Student: The target is a DUF86 domain-containing protein: MRINRYKEKIEYILEALNEIPPEPEKPIEISGTFYNLLTAIEAAMDIAAMLVKDLGKRVEDDYSNIDILAEIGVIDNKLAEMLKMCNGLRNWLVHRYNRIDTRLVLESVEEVRETLTKYIEKVERVLDEIES

The starting binder is: RKKKHKKSKGGSSLAKINIVQYAAEVLDNGMSADAMDDLLAFLEKSSDADDIDNAIDATEEVGEELGYDEADVEEIVDALEVLLDKKEQ

Tutor: Every structure here, and every gain, loss or lack of change in binding, is a computational estimate rather than a measurement.

Student: What does S13K/I17L do to the binder's affinity?

Tutor: It raises predicted affinity greatly, so this candidate becomes the template for further mutations. In binder helix 1, K13 keeps serine's contacts with target E107 and S108 and adds packing and a backbone hydrogen bond to E111. L17 still touches target L89 and L104 but trades W92 for V105. Lysine plausibly suits the acidic patch and leucine the hydrophobic one, though their contributions can't be separated.

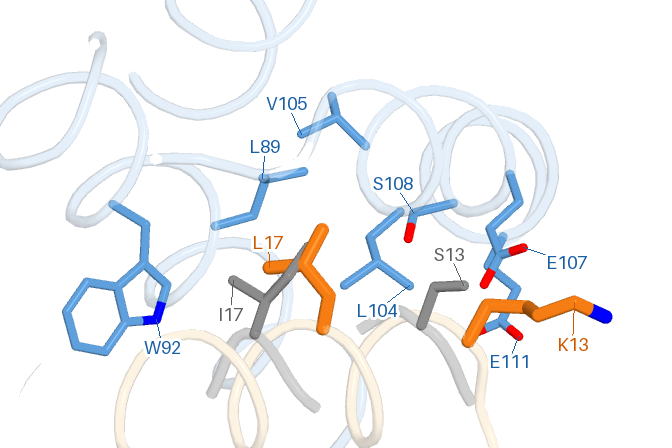
S13K/I17L near target L89, V105 and E111, with old side chains gray, new ones orange and target residues blue. These views use one predicted model apiece and draw its polar contacts as dashes; the description keeps to bonds found in a majority of the models.

Student: Would L14N/L17Y be a gain or a loss?

Tutor: A large predicted loss. The template's leucines cover target M85, L89, L104, V105 and V112. The candidate can't be placed reliably, but polar asparagine and bulky tyrosine may fit that greasy surface poorly.

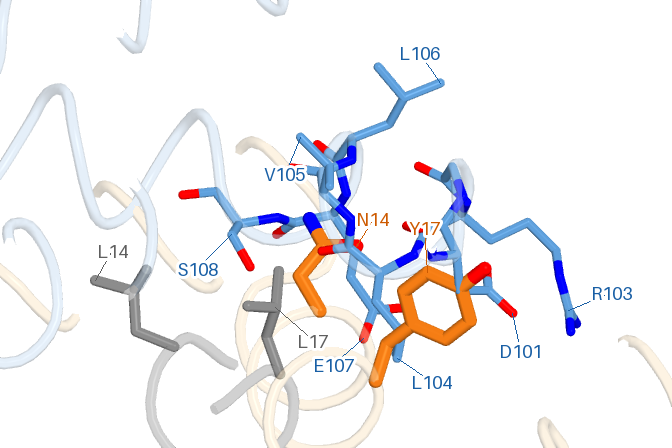
L14N/L17Y laid onto the template's pose, with target L104, V105 and S108.

Student: Characterise the binding outcome of Q21L/S46N.

Tutor: Predicted binding is badly impaired. L21 rests against target W92 and I100 as glutamine does, and N46 in helix 2 gains a hydrogen bond to target K84. However, binder N18 and Y22 both lose hold of target W92, which may outweigh the new bond.

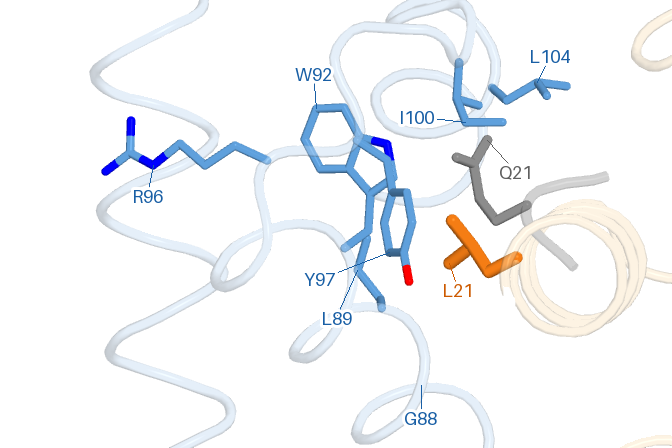
Q21L beside target W92 and I100.

Student: Would you keep S12K/E65D or drop it?

Tutor: Drop it; modelled binding suffers greatly. In helix 3, D65 preserves the salt bridge to target R103. Loop residue S12 hydrogen-bonds to target E111, whereas K12 does so only through its backbone. Losing the hydroxyl may matter, though the shorter acid could contribute.

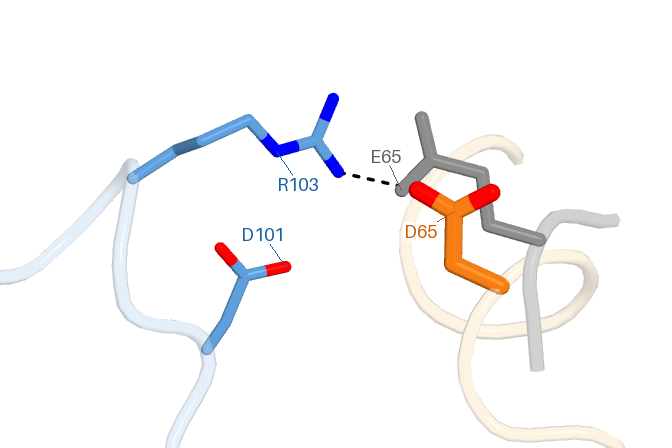
E65D beside target D101 and R103.

Student: Does K13R/A15E bind more tightly or more loosely than the template?

Tutor: Much more loosely, by prediction. R13 forms a salt bridge with target E107 but stops packing against S108 and E111, while binder K16 loses its own bridge to that E107. E15 touches target M85 as alanine does, perhaps unfavorably placing charge against a nonpolar side chain.

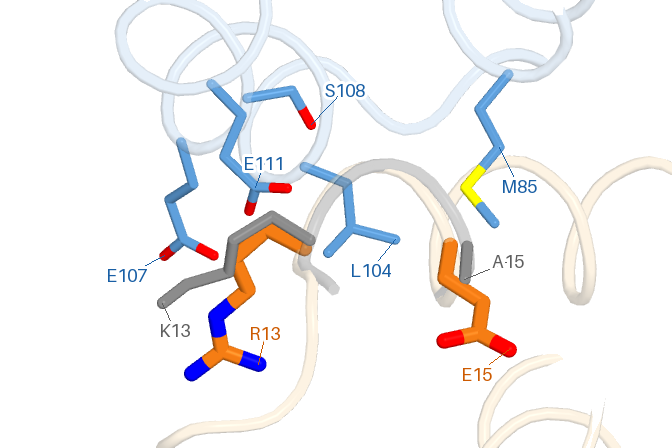
K13R/A15E with target M85, E107 and E111.

Student: What does N18M/D51E do to affinity?

Tutor: It lowers predicted affinity sharply, leaving no dependable binding arrangement. In the template, N18 hydrogen-bonds to target W92 and the backbone of M85, bonds methionine's side chain can't replace. Binder D51 has no stable target contact, so N18M is the likelier cause.

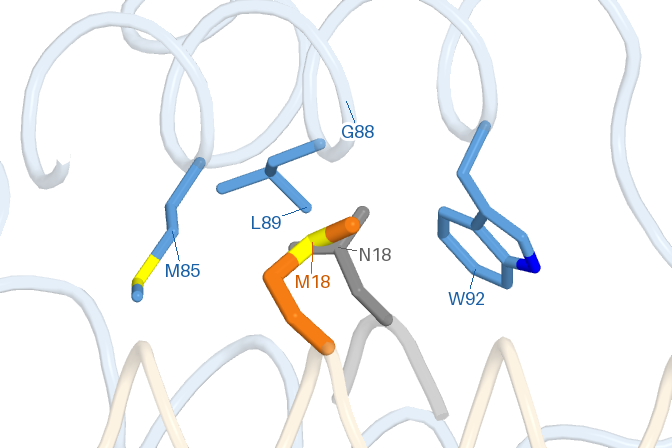
N18M among target M85, G88, L89 and W92.

Student: Would Q21L/A24I be a gain or a loss?

Tutor: Neither, in the predictions, so the template stays. L21 retains contact with target W92 and I100, while position 24 goes from grazing target R96 to grazing I100. Binder N18 and Y22 again lose target W92, so that alone doesn't explain Q21L/S46N. Either S46N hurts there or A24I compensates here.

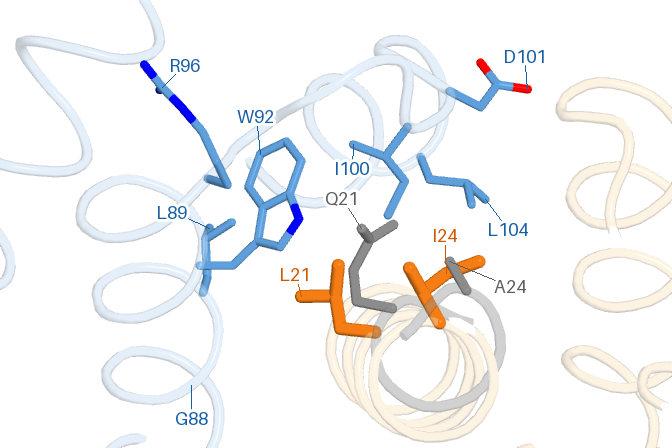
Q21L/A24I near target W92, R96 and I100.

Student: Characterise the outcome of L17F/V20A.

Tutor: Strongly impaired binding is predicted. F17 keeps leucine's contacts and adds target W92 and I100, but A20 scarcely reaches target L104, which valine covers. Salt bridges to target E107 and R103 also vanish. The ring may shift the helix while alanine leaves a gap.

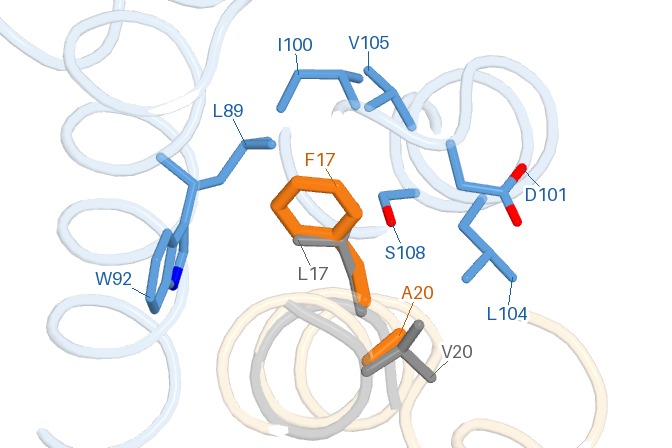
L17F/V20A with target W92, I100 and L104.

Student: Would you keep K16Y/S46M?

Tutor: Drop it; predicted binding suffers. Y16 still lies against target L104 but can't make lysine's salt bridge to E107. M46 gains packing against target K84, while binder E65 loses its bridge to target R103. The missing charge pairs may explain the decline.

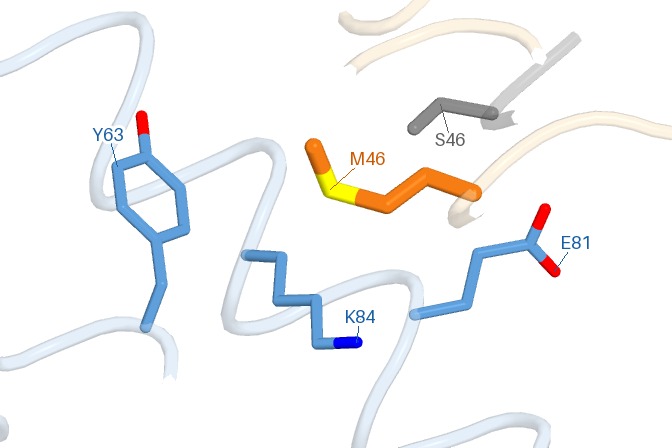
S46M near target Y63, E81 and K84.

Student: Does S12K/A24Q bind more tightly or more loosely?

Tutor: It is expected to bind far more loosely. K12 again offers target E111 only a backbone bond, and binder K16 loses its bridge to target E107. Q24 merely brushes target R99. Both S12K candidates fare poorly, suggesting serine matters.

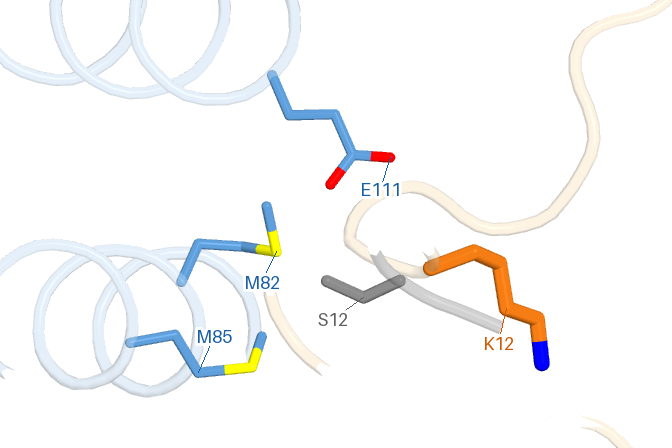
S12K near target M82, M85 and E111.

Student: What does D51H/Y68R do to affinity?

Tutor: It lowers computed affinity greatly. Loop residue Y68 hydrogen-bonds to target R99, whereas R68 puts a positive charge near it, probably causing repulsion. Binder K16 and E65 lose their salt bridges, although K13 gains one. H51 hardly meets target M85.

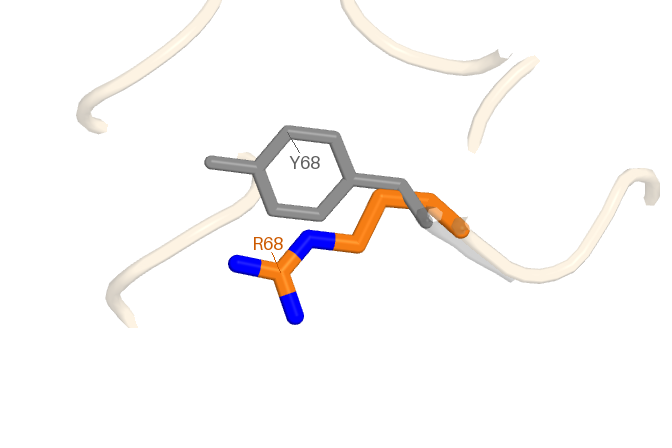
Y68R with the template laid onto the candidate's pose, and no target residue close enough to draw.

Student: Would S12G/N18I be a gain or a loss?

Tutor: A large predicted loss. There is no trustworthy placement to inspect, but the mutations remove the side chains that hydrogen-bond to target E111, M85 and W92, which may help position helix 1.

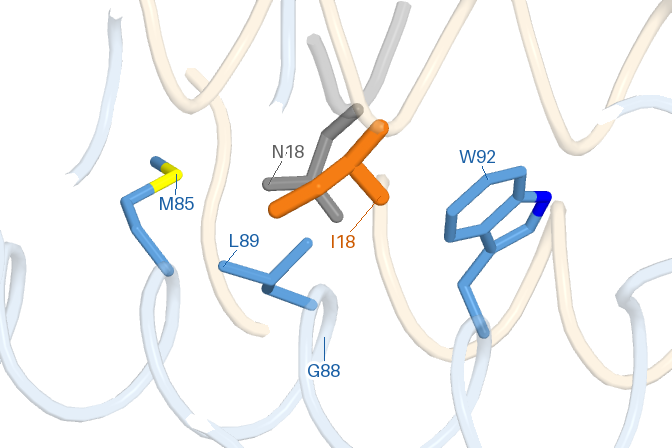
N18I with target M85, G88, L89 and W92.

Student: Characterise the outcome of N18M/Q21L.

Tutor: Modelled binding is severely impaired. M18 nestles against target M85, G88 and L89 but lacks asparagine's hydrogen bonds, and L21 keeps glutamine's packing. Since Q21L is tolerated alongside A24I, I infer that hydrophobic contact can't replace the bonds at position 18.

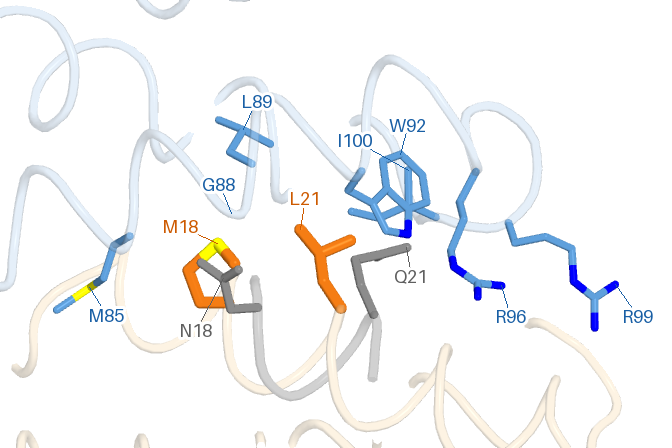
N18M/Q21L near target M85, W92 and I100.

Student: Would you keep K16H/N18M or drop it?

Tutor: Drop it; predicted binding suffers heavily, and the candidate's placement is uncertain. Histidine, shorter and mostly neutral, probably can't sustain lysine's bridge to target E107, while methionine again removes the hydrogen-bonding amide.

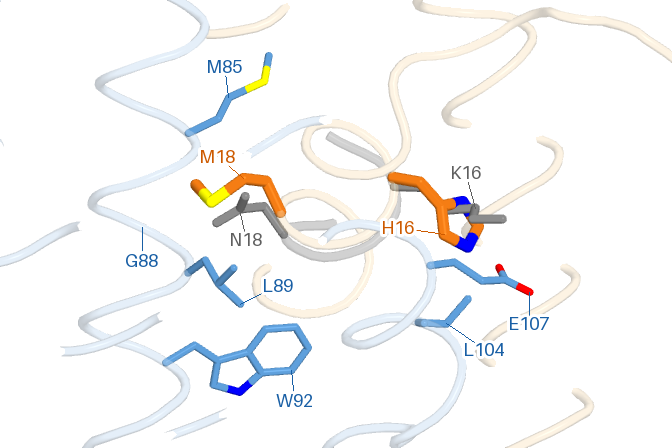
K16H/N18M with target M85, W92, L104 and E107.

Student: Does S47A/L66W bind more tightly or more loosely than the template?

Tutor: More tightly, by prediction, and it becomes the template. In helix 3, L66 only skims target R99, whereas W66 spreads across the target loop of R99, I100 and D101. Binder Q21 also gains hydrogen bonds to that loop's backbone. Position 47 has no lasting target contact either way, so the broad tryptophan ring is the likelier contributor, though it isn't tested alone.

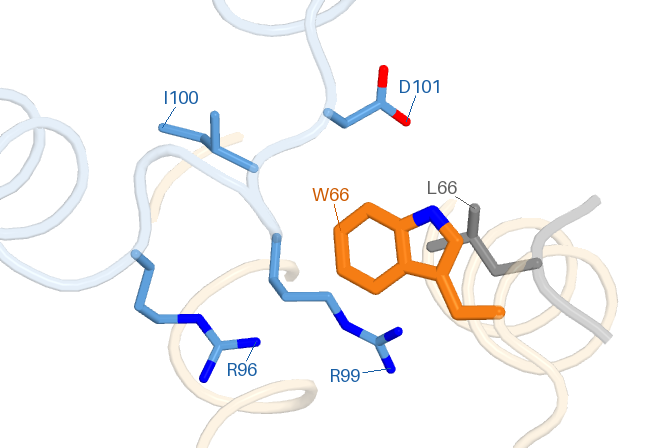
L66W beside target R99, I100 and D101.

Student: What does A24I/L43V do to affinity?

Tutor: It raises predicted affinity, and both mutations are kept. Position 24 stays marginal, now brushing target R99 as well as R96, and position 43 in helix 2 makes no consistent target contact before or after. Binder E25 gains packing against target R96, and binder K13 trades packing on target E111 for S108. These small shifts don't clearly explain the gain.

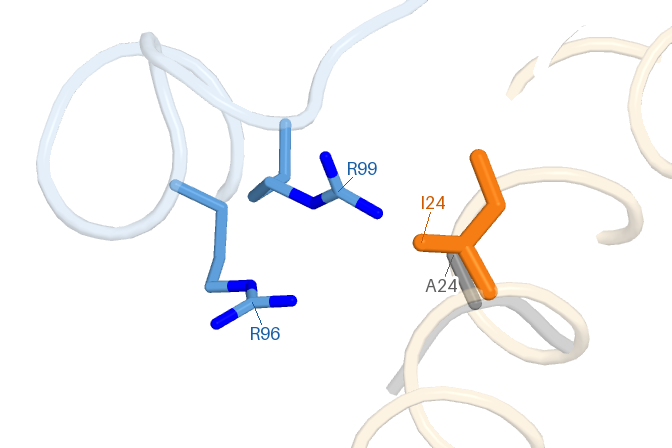
A24I near target R96 and R99.

Student: Which candidate is best overall?

Tutor: The one carrying S13K/I17L/A24I/L43V/S47A/L66W, predicted to bind far better than the start, with a confidently modelled interface: RKKKHKKSKGGSKLAKLNIVQYAIEVLDNGMSADAMDDLLAFVEKSADADDIDNAIDATEEVGEEWGYDEADVEEIVDALEVLLDKKEQ

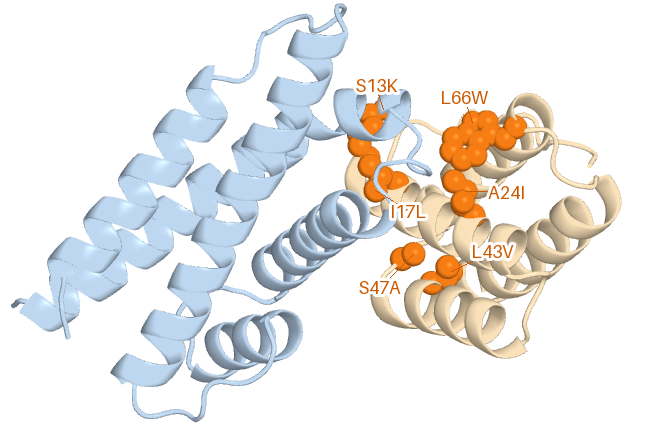
The final complex, with the target pale blue, the binder pale orange and side chains that differ from the start as orange spheres.

Student: What does this target want from a binder?

Tutor: The predictions favor a helix with an aliphatic face: binder L14, L17 and V20 against target M85, L89, L104, V105 and V112. Around it they favor small hydrogen-bonding side chains, S12 for target E111 and N18 for target M85 and W92, plus lysines at 13 and 16 beside acidic target E107.

At the target's 99–101 loop, they favor a broad aromatic at binder position 66, with Q21 bonding to the loop's backbone. Binder E25, D28 and E65 supply acids for target R96, R99 and R103, and binder Y68 hydrogen-bonds to target R99.

Because the mutations come in pairs, single-position lessons remain inferences. Still, the predictions argue against making the binder's aliphatic face polar or aromatic, putting a hydrophobic residue at 18, replacing S12 or K16, or bringing positive charge near target R99. They favor extra packing where the existing hydrogen bonds and salt bridges survive.